Shaping a minibinder for a DNA repair methyltransferase

A surface that mixes nonpolar side chains with positive charges poses two problems: a binder must cover the first without stranding the second away from water or a countercharge. The site considered here, on a methylated-DNA--protein-cysteine methyltransferase from Pseudomonadota, placed phenylalanine, proline and leucine alongside threonines, arginines and a lysine. All structures and outcomes below were predicted by modelling, and none was tested in the laboratory.

Target sequence: MNAGYLLSSTLGDIVLRAEDDALTGVFFTGQKHYPERLLLVNDDTPVPRIIDRAREQLQAFFNGELQVFDLPLRTRGTPFQEQVWQALARIPYGEVLSYGAMARKMGLSPGHSRAVGTANGRNPISIIVPCHRVVGASGDLTGYAGGVDRKRALLALECAQGFKLG

Starting binder, 66 residues: MSESYERLFARLSPENQAKLRALPPQEQEWFVEDFMAPLEDGDMDIDDINEFLRAHRQFMRRRRRQ

Predicted complex (target, then binder):
Amino acid sequence: MNAGYLLSSTLGDIVLRAEDDALTGVFFTGQKHYPERLLLVNDDTPVPRIIDRAREQLQAFFNGELQVFDLPLRTRGTPFQEQVWQALARIPYGEVLSYGAMARKMGLSPGHSRAVGTANGRNPISIIVPCHRVVGASGDLTGYAGGVDRKRALLALECAQGFKLG
Amino acid sequence: MSESYERLFARLSPENQAKLRALPPQEQEWFVEDFMAPLEDGDMDIDDINEFLRAHRQFMRRRRRQ
């Protein structure tokens, strides 16, 4: 069982998870791949400093006041998942890549795009590890654990170009 | 390994079955994590997995082998 800390946002409720002074999770409530053992703490539970920092930076991001996060992160995936998430972290604010372009930057063939997309959708640290910045080759907004509407809203907040409005 | 793993393994091409069996046990477990859940969710099909294994032979580098 892991402690979850609530953050309300314009895109719905977010639950934060941390371990040893590092952020380990950012999840929208009800998203695909939500951790089963993540439970909200009550209001009287002391809040770790990393959670306060993450809340402050996420609030600034949603207000359009922050473009680059400065938080210690910890993920525990397979070597392939970790490589994908590290590649995501290098996509600049307001930019997008296709799944194929991302596979290519990782030294993979275009045939790996589906696997890259799958690992992208299992990103445990939404927004901060910017999986919303990867789109289909024609700009289509393919799957996002938090839903396509949230992906579109995040890209619009960043004034990103090259994705479909629909 | 689960019964689901054995059924999915049997659907891989013979070449890819040999590649997977040649991996260290930990890397076989990483395969399960990377592909079994997505396959069960419908996010990938068996052809996607076969293509990945065919193309990805050197990418993992067997991180401990230097």
């Amino acid at each position: 069982m892991n402690a979850g800390y609530l953050l309300s946002s314009t895109l719905g409720d977010i639950v934060l998870r941390a371990e040893d002074d590092a952020l380990t999770g950012v999840f929208f409530t009800g998203q695909k791949h939500y951790p089963e053992r993540l439970l909200l703490v009550n209001d009287d539970t002391p809040v770790p400093r990393i959670i306060d920092r993450a809340r402050e930076q996420l609030q600034a991001f949603f207000n359009g006041e922050l473009q680059v996060f400065d938080l210690p992160l910890r993920t525990r995936g397979t070597p392939f998942q970790e490589q994908v998430w590290q590649a995501l972290a290098r996509i600049p604010y307001g930019e997008v890549l296709s799944y194929g372009a991302m596979a290519r930057k990782m030294g993979l063939s275009p045939g790996h795009s589906r696997a890259v997309g799958t690992a992208n959708g299992r990103n445990p640290i939404s927004i901060i590890v910017p999986c919303h910045r990867v789109v289909g080759a024609s700009g289509d907004l393919t799957g996002y654990a938090g839903g396509v509407d949230r992906k579109r809203a995040l890209l619009a907040l960043e004034c990103a170009q090259g994705f479909k409005l629909g | 390994m689960s019964e689901s793993y054995e059924r999915l393994f049997a659907r891989l091409s013979p070449e890819n079955q040999a590649k997977l069996r040649a991996l260290p046990p930990q890397e076989q477990e990483w395969f399960v994590e990377d592909f079994m859940a997505p396959l069960e969710d419908g996010d990938m099909d068996i052809d996607d997995i076969n293509e990945f294994l065919r193309a990805h032979r050197q990418f993992m580098r067997r991180r401990r082998r230097q």

The binder met the site through its third and fourth helices and the loop between them. Each candidate carried one mutation of the incumbent, the best design up to that point, and was compared with it.

The first candidate carried Phe52Tyr, in helix 4, where the phenylalanine packed against target Phe80, His112 and Ala115. Predicted binding was on par with the incumbent, which stayed in place. Tyrosine kept all three contacts, suggesting that the ring did the work and that the added hydroxyl was simply accommodated.

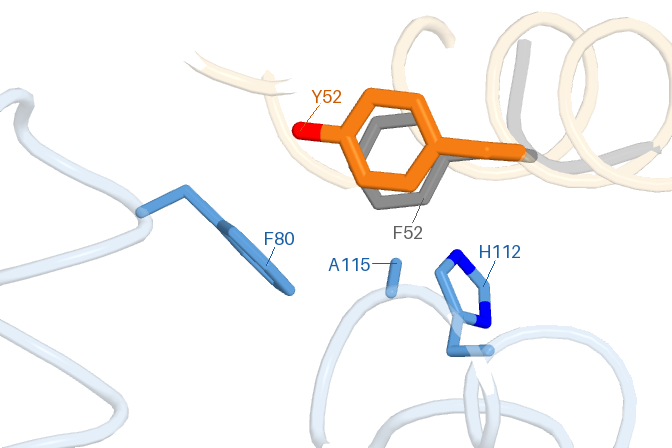
Phe52Tyr beside target Phe80, His112 and Ala115, with the old side chain gray, the new one orange and target residues blue. Throughout, dashed lines are the polar contacts of just the one model drawn; some don't hold up in repeat predictions, and the text doesn't count them.

Trp30Ile replaced a broad ring in helix 3 that lay on target Thr78 and Pro79. Engagement was predicted to be severely impaired, and the mutation was dropped. The model could not place this binder with confidence. Proline stacks well against aromatic faces, and a short, branched side chain probably could not offer an equivalent surface.

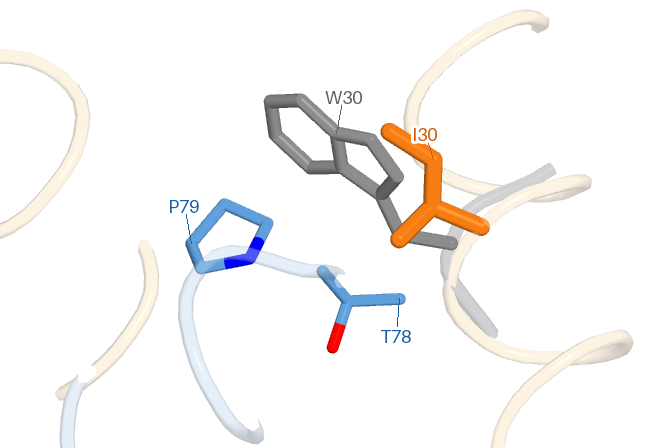
Trp30Ile, overlaid on the earlier pose, with target Thr78 and Pro79.

Asp41Glu lengthened an acid in helix 3 that formed a salt bridge with target Arg122. The candidate was expected to bind about as avidly as before, so aspartate remained. Glutamate made the same bridge, perhaps because the long, flexible arginine could meet a carboxylate at either distance.

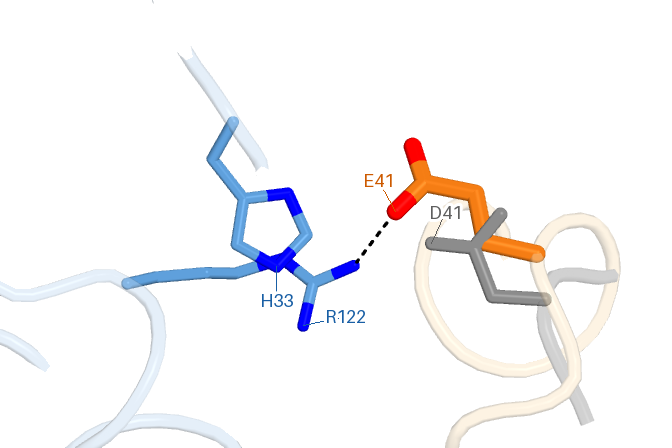
Asp41Glu with target His33 and Arg122.

Pro38Leu altered a helix 3 residue that rested against target Thr118 and Arg122. Modelled binding was far looser than the incumbent's, and proline was retained. No reliable arrangement of the complex emerged. Leucine may have been too bulky for this close approach, or the helix may have depended on proline's backbone constraint.

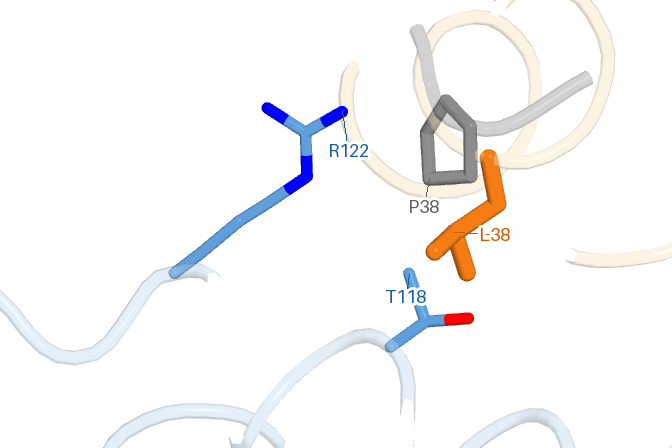
Pro38Leu, overlaid on the earlier pose, with target Thr118 and Arg122.

Ala37Pro changed the preceding residue, which only grazed target Arg122. Predicted engagement was greatly enhanced, and this candidate became the incumbent. The new proline also just brushed Arg122, while binder Pro38 lost its contact with that arginine, so the contacts did not explain the gain. One possibility was that consecutive prolines held this part of helix 3 in a shape suited to the site.

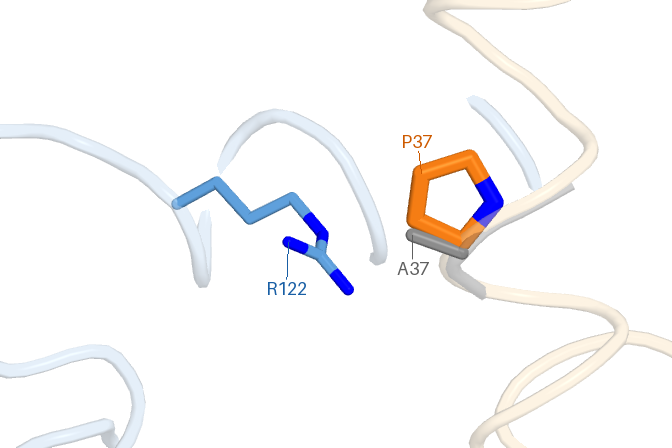
Ala37Pro with target Arg122.

With Pro37 now in place, Phe59Leu exchanged a helix 4 ring that packed on target Phe80 and Leu108 for a smaller nonpolar group. The candidate was predicted to bind much as before and did not displace the incumbent. Leucine made no persistent contact with the target, implying that the ring's packing was dispensable here.

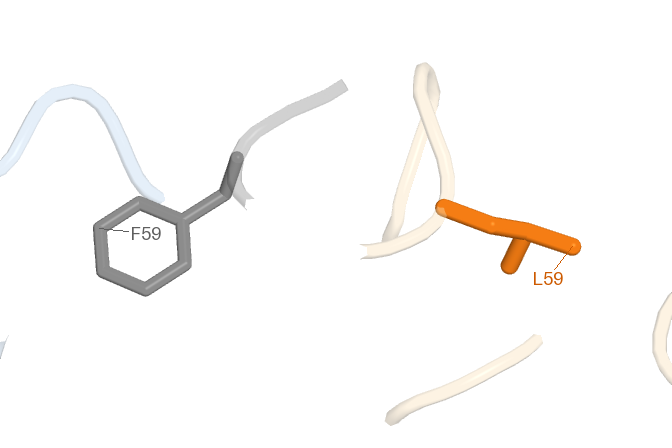
Phe59Leu, with the old binder overlaid on the new pose.

Asp48Tyr replaced a helix 4 acid that, in the incumbent, both packed against target Arg114 and formed a salt bridge with it. Computed binding was much weaker, and the candidate was discarded. Tyrosine found no steady partner, and the binder shifted. Its Phe59 reached target Pro79, but its Asp41 and Asp43 lost their bridges to target Arg122 and Lys32, and its Met44 left Arg114. The charge pair at position 48 had probably helped to fix the binder's orientation.

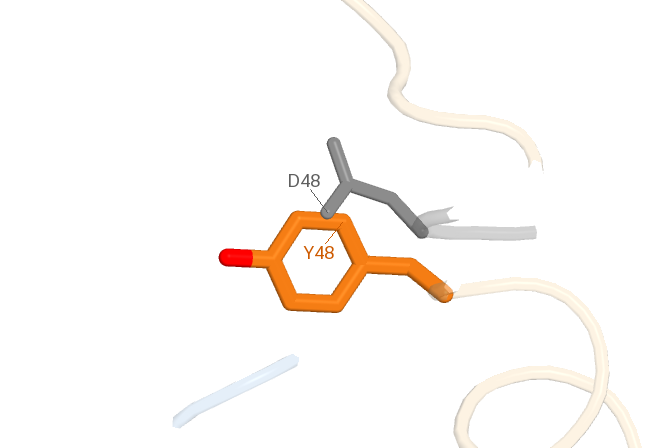
Asp48Tyr, with the old binder overlaid on the new pose.

Met44Phe lay in the binder's connecting loop, where methionine fitted against target Arg114, Ala115 and Thr118. Engagement was expected to be impaired, so methionine stayed. Phenylalanine touched only Arg114, and the binder moved, losing the salt bridges to target Arg122 and Lys32. New contacts, including a backbone hydrogen bond between binder Asp43 and target Arg114, did not compensate. A rigid ring apparently could not follow a contour that suited a flexible chain.

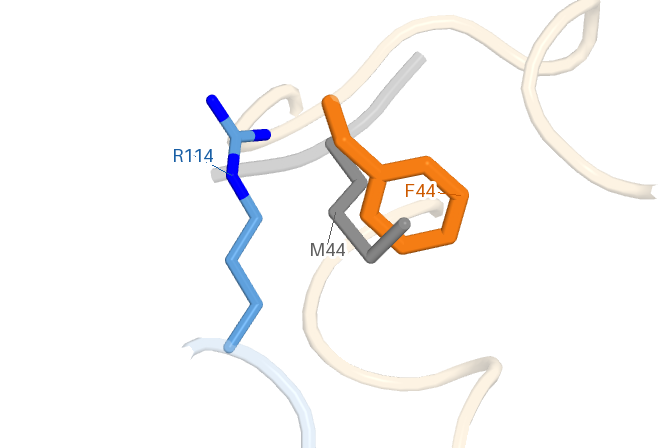
Met44Phe with target Arg114, the old binder overlaid on the new pose.

Arg63Tyr, near the end of helix 4, changed a side chain that packed on target Pro79. The model suggested less avid binding, and the mutation was set aside. Yet tyrosine touched more of the target, reaching Phe80 and Gln83 as well as Pro79. The contacts therefore did not account for the result; arginine's charge or its affinity for water may have mattered more than extra packing.

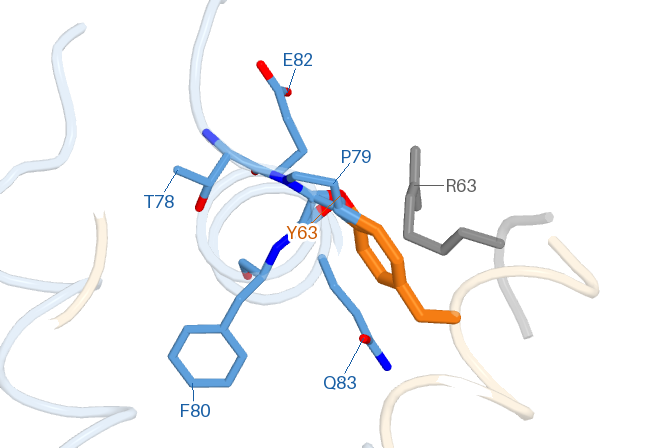
Arg63Tyr with target Pro79, Phe80 and Gln83, the old binder overlaid on the new pose.

Phe52Leu returned to the ring that met target Phe80, His112 and Ala115. Predicted binding was looser than the incumbent's, and phenylalanine was kept. Leucine made no lasting contact, binder Met44 lost target Ala115, and the bridge from binder Asp41 to target Arg122 disappeared. Since tyrosine had been tolerated, the position seemed to need the reach and flat shape of an aromatic ring.

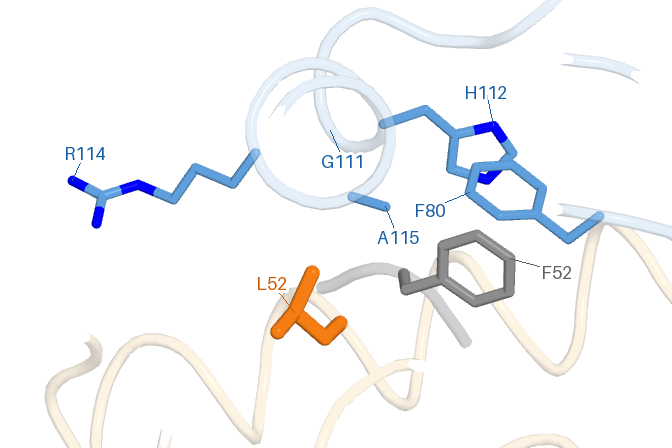
Phe52Leu with target Phe80, His112 and Ala115.

Asp34Leu removed a helix 3 carboxylate that hydrogen-bonded to target Thr78 and packed against Thr78 and Phe80. Modelled engagement fell sharply, and the candidate was rejected. Its position on the target could not be settled. Leucine is similar in shape to aspartate but cannot accept a hydrogen bond, so the polar link to the threonine was the likely loss.

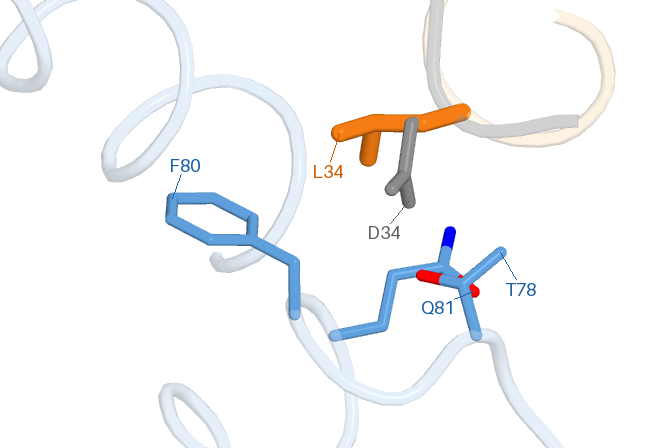
Asp34Leu with target Thr78, Phe80 and Gln81.

Trp30Glu put an acid in place of the ring covering target Thr78 and Pro79. The candidate was predicted to bind far less avidly, and tryptophan remained. Glutamate touched only Pro79, and binder Glu33 also lost Thr78, although binder Asp43 gained polar links to target Arg114 and Arg122. Together with the isoleucine result, this pointed to a need for a broad aromatic face.

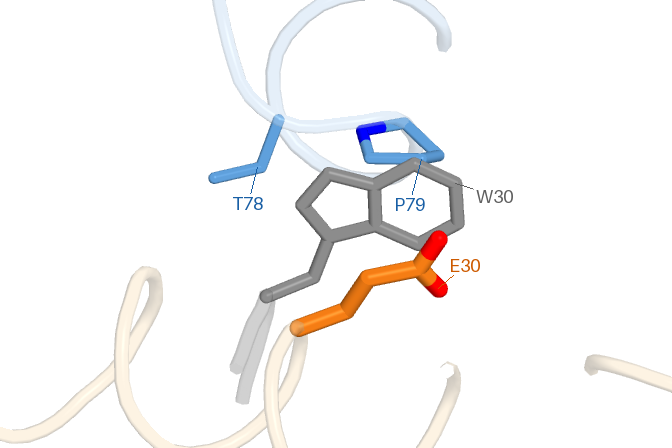
Trp30Glu with target Thr78 and Pro79.

Asp48Ser substituted a small, neutral group for the acid paired with target Arg114. Expected binding was far looser, leaving the incumbent unchanged. Serine had no stable contact, and the binder slid, gaining a hydrogen bond from its Glu33 to target Gln81 but losing the bridges to Arg122 and Lys32. Because large and small replacements fared alike, the missing negative charge was a likelier cause than crowding.

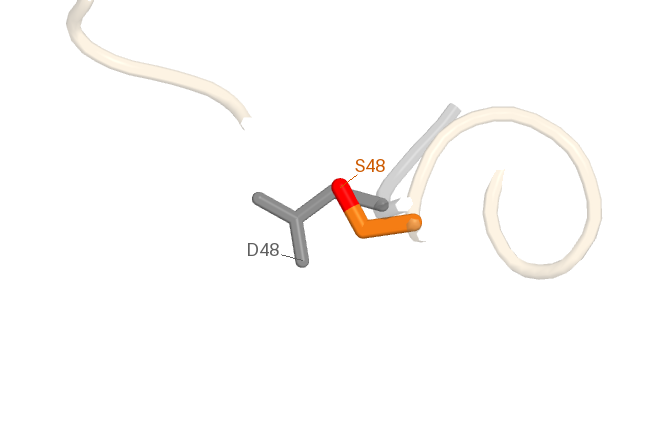
Asp48Ser, with the old binder overlaid on the new pose.

Arg63Met offered a long but uncharged side chain where arginine lay on target Pro79. Engagement was predicted to suffer, and arginine was retained. Methionine preserved the proline contact, so packing again gave no explanation. Both replacements had removed a positive charge, which might have favored nearby target Glu82 or the binder's own helix, though no salt bridge to the target had been seen.

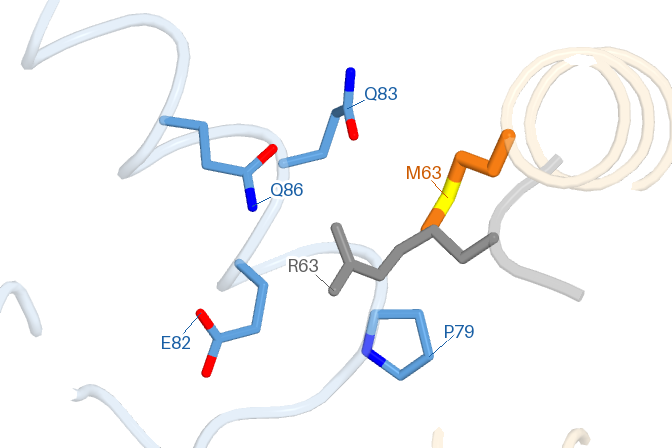
Arg63Met with target Pro79, Glu82, Gln83 and Gln86.

Glu51Asp shortened a helix 4 acid that packed against target Gly111. The model indicated less avid binding, and the mutation was not adopted. Aspartate no longer held any contact with the target. With the charge unchanged, its shorter reach or its poorer tendency to form a helix could have been responsible.

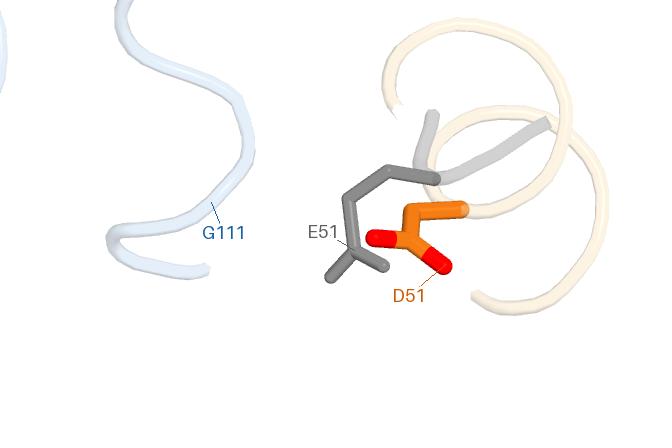
Glu51Asp with target Gly111.

Pro38Val revisited the proline that, in the incumbent, packed on target Thr118. Computed binding was looser, so proline stayed. The binder shifted, bringing valine against target Arg114 and Ala115. It gained hydrogen bonds to target Gln81 and Ser109 but lost the bridges to Arg122 and Lys32. As with leucine, an open nonpolar side chain seemed unable to reproduce proline's compact shape and backbone constraint.

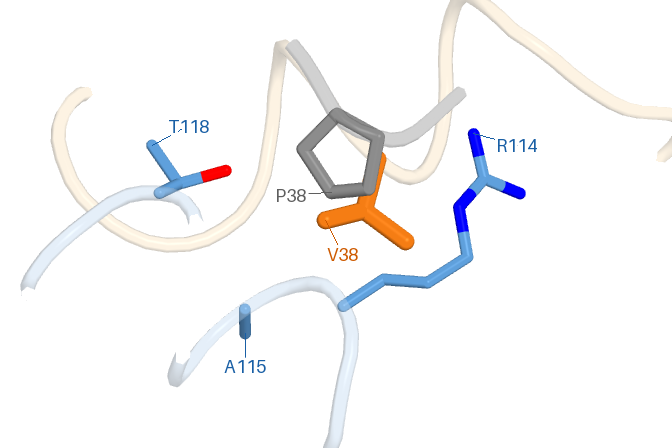
Pro38Val with target Arg114, Ala115 and Thr118, the old binder overlaid on the new pose.

Phe59Glu introduced a charge where the ring had met target Phe80 and Leu108. Predicted engagement was badly impaired, and the candidate was abandoned. The model found no convincing placement for it. Leucine had been tolerated without steady contact, so the penalty probably came from forcing a carboxylate into nonpolar surroundings.

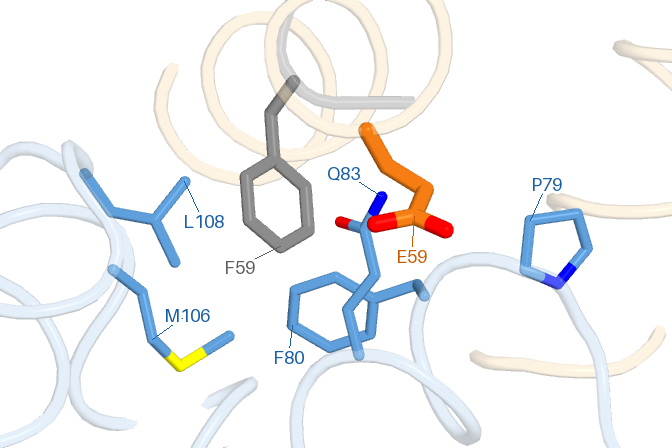
Phe59Glu, overlaid on the earlier pose, with target Pro79, Phe80 and Leu108.

Phe52Ile placed a branched side chain where phenylalanine contacted target Phe80, His112 and Ala115. The candidate was expected to bind much less avidly and was not kept. Like leucine, isoleucine lost these contacts and the same neighboring interactions; binder Glu51 additionally left target Gly111. Branching next to the backbone, which helices accommodate poorly, may have compounded the loss of the ring.

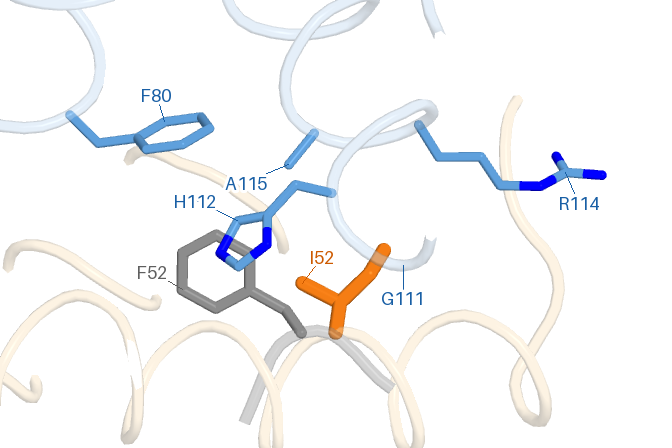
Phe52Ile with target Phe80, His112 and Ala115.

His56Tyr enlarged a helix 4 residue that made only marginal contact with target His112. Predicted binding was far tighter, and the candidate became the incumbent. Tyrosine itself had no steady target contact, but binder Phe35 now packed on target Phe80, Phe52 reached Leu108, and Phe59 traded Leu108 for Pro79. Binder Glu51 left target Gly111, and Asp48 lost its packing on Arg114 while keeping the salt bridge. The benefit appeared indirect, perhaps arising from repacking of the binder's aromatic rings.

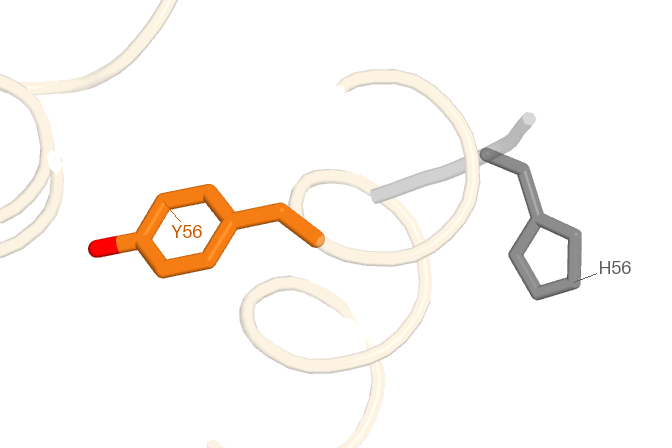
His56Tyr, with the old binder overlaid on the new pose.

The best design overall was thus Ala37Pro/His56Tyr, which had a confidently modelled interface and was predicted to bind far better than the starting binder.

Final sequence: MSESYERLFARLSPENQAKLRALPPQEQEWFVEDFMPPLEDGDMDIDDINEFLRAYRQFMRRRRRQ

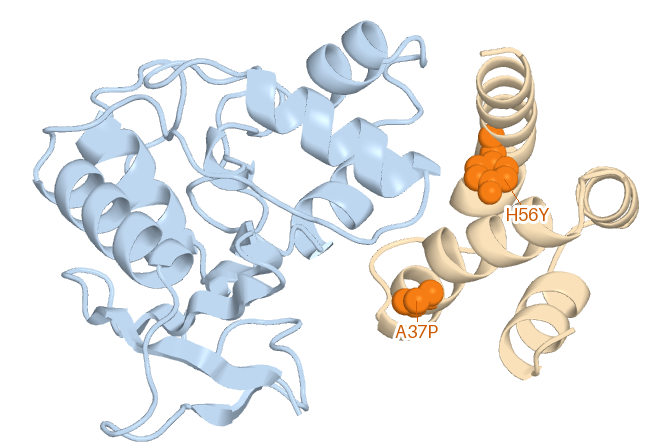
The final complex, with the target pale blue, the binder pale orange and the mutated side chains as orange spheres.

For this target, the predictions favored a nonpolar core supported by well-placed acids. The core called for tryptophan at binder position 30 over target Thr78 and Pro79, an aromatic ring at 52 against Phe80 and His112, and a nonpolar residue at 59. Compact Pro38 and flexible Met44 suited the surface around target Thr118. Binder Asp34 supplied the hydrogen bond to target Thr78, while Asp48, Asp43 and either acid at 41 paired with target Arg114, Lys32 and Arg122, respectively. Glutamate was preferred at 51 and arginine at 63. Pro37 and Tyr56 gave the predicted gains despite scarcely meeting the target, probably by shaping the binder. The changes to avoid were removing the rings at 30 or 52, neutralizing 34, 48 or 63, replacing Pro38, putting a rigid ring at 44, and placing an acid at 59.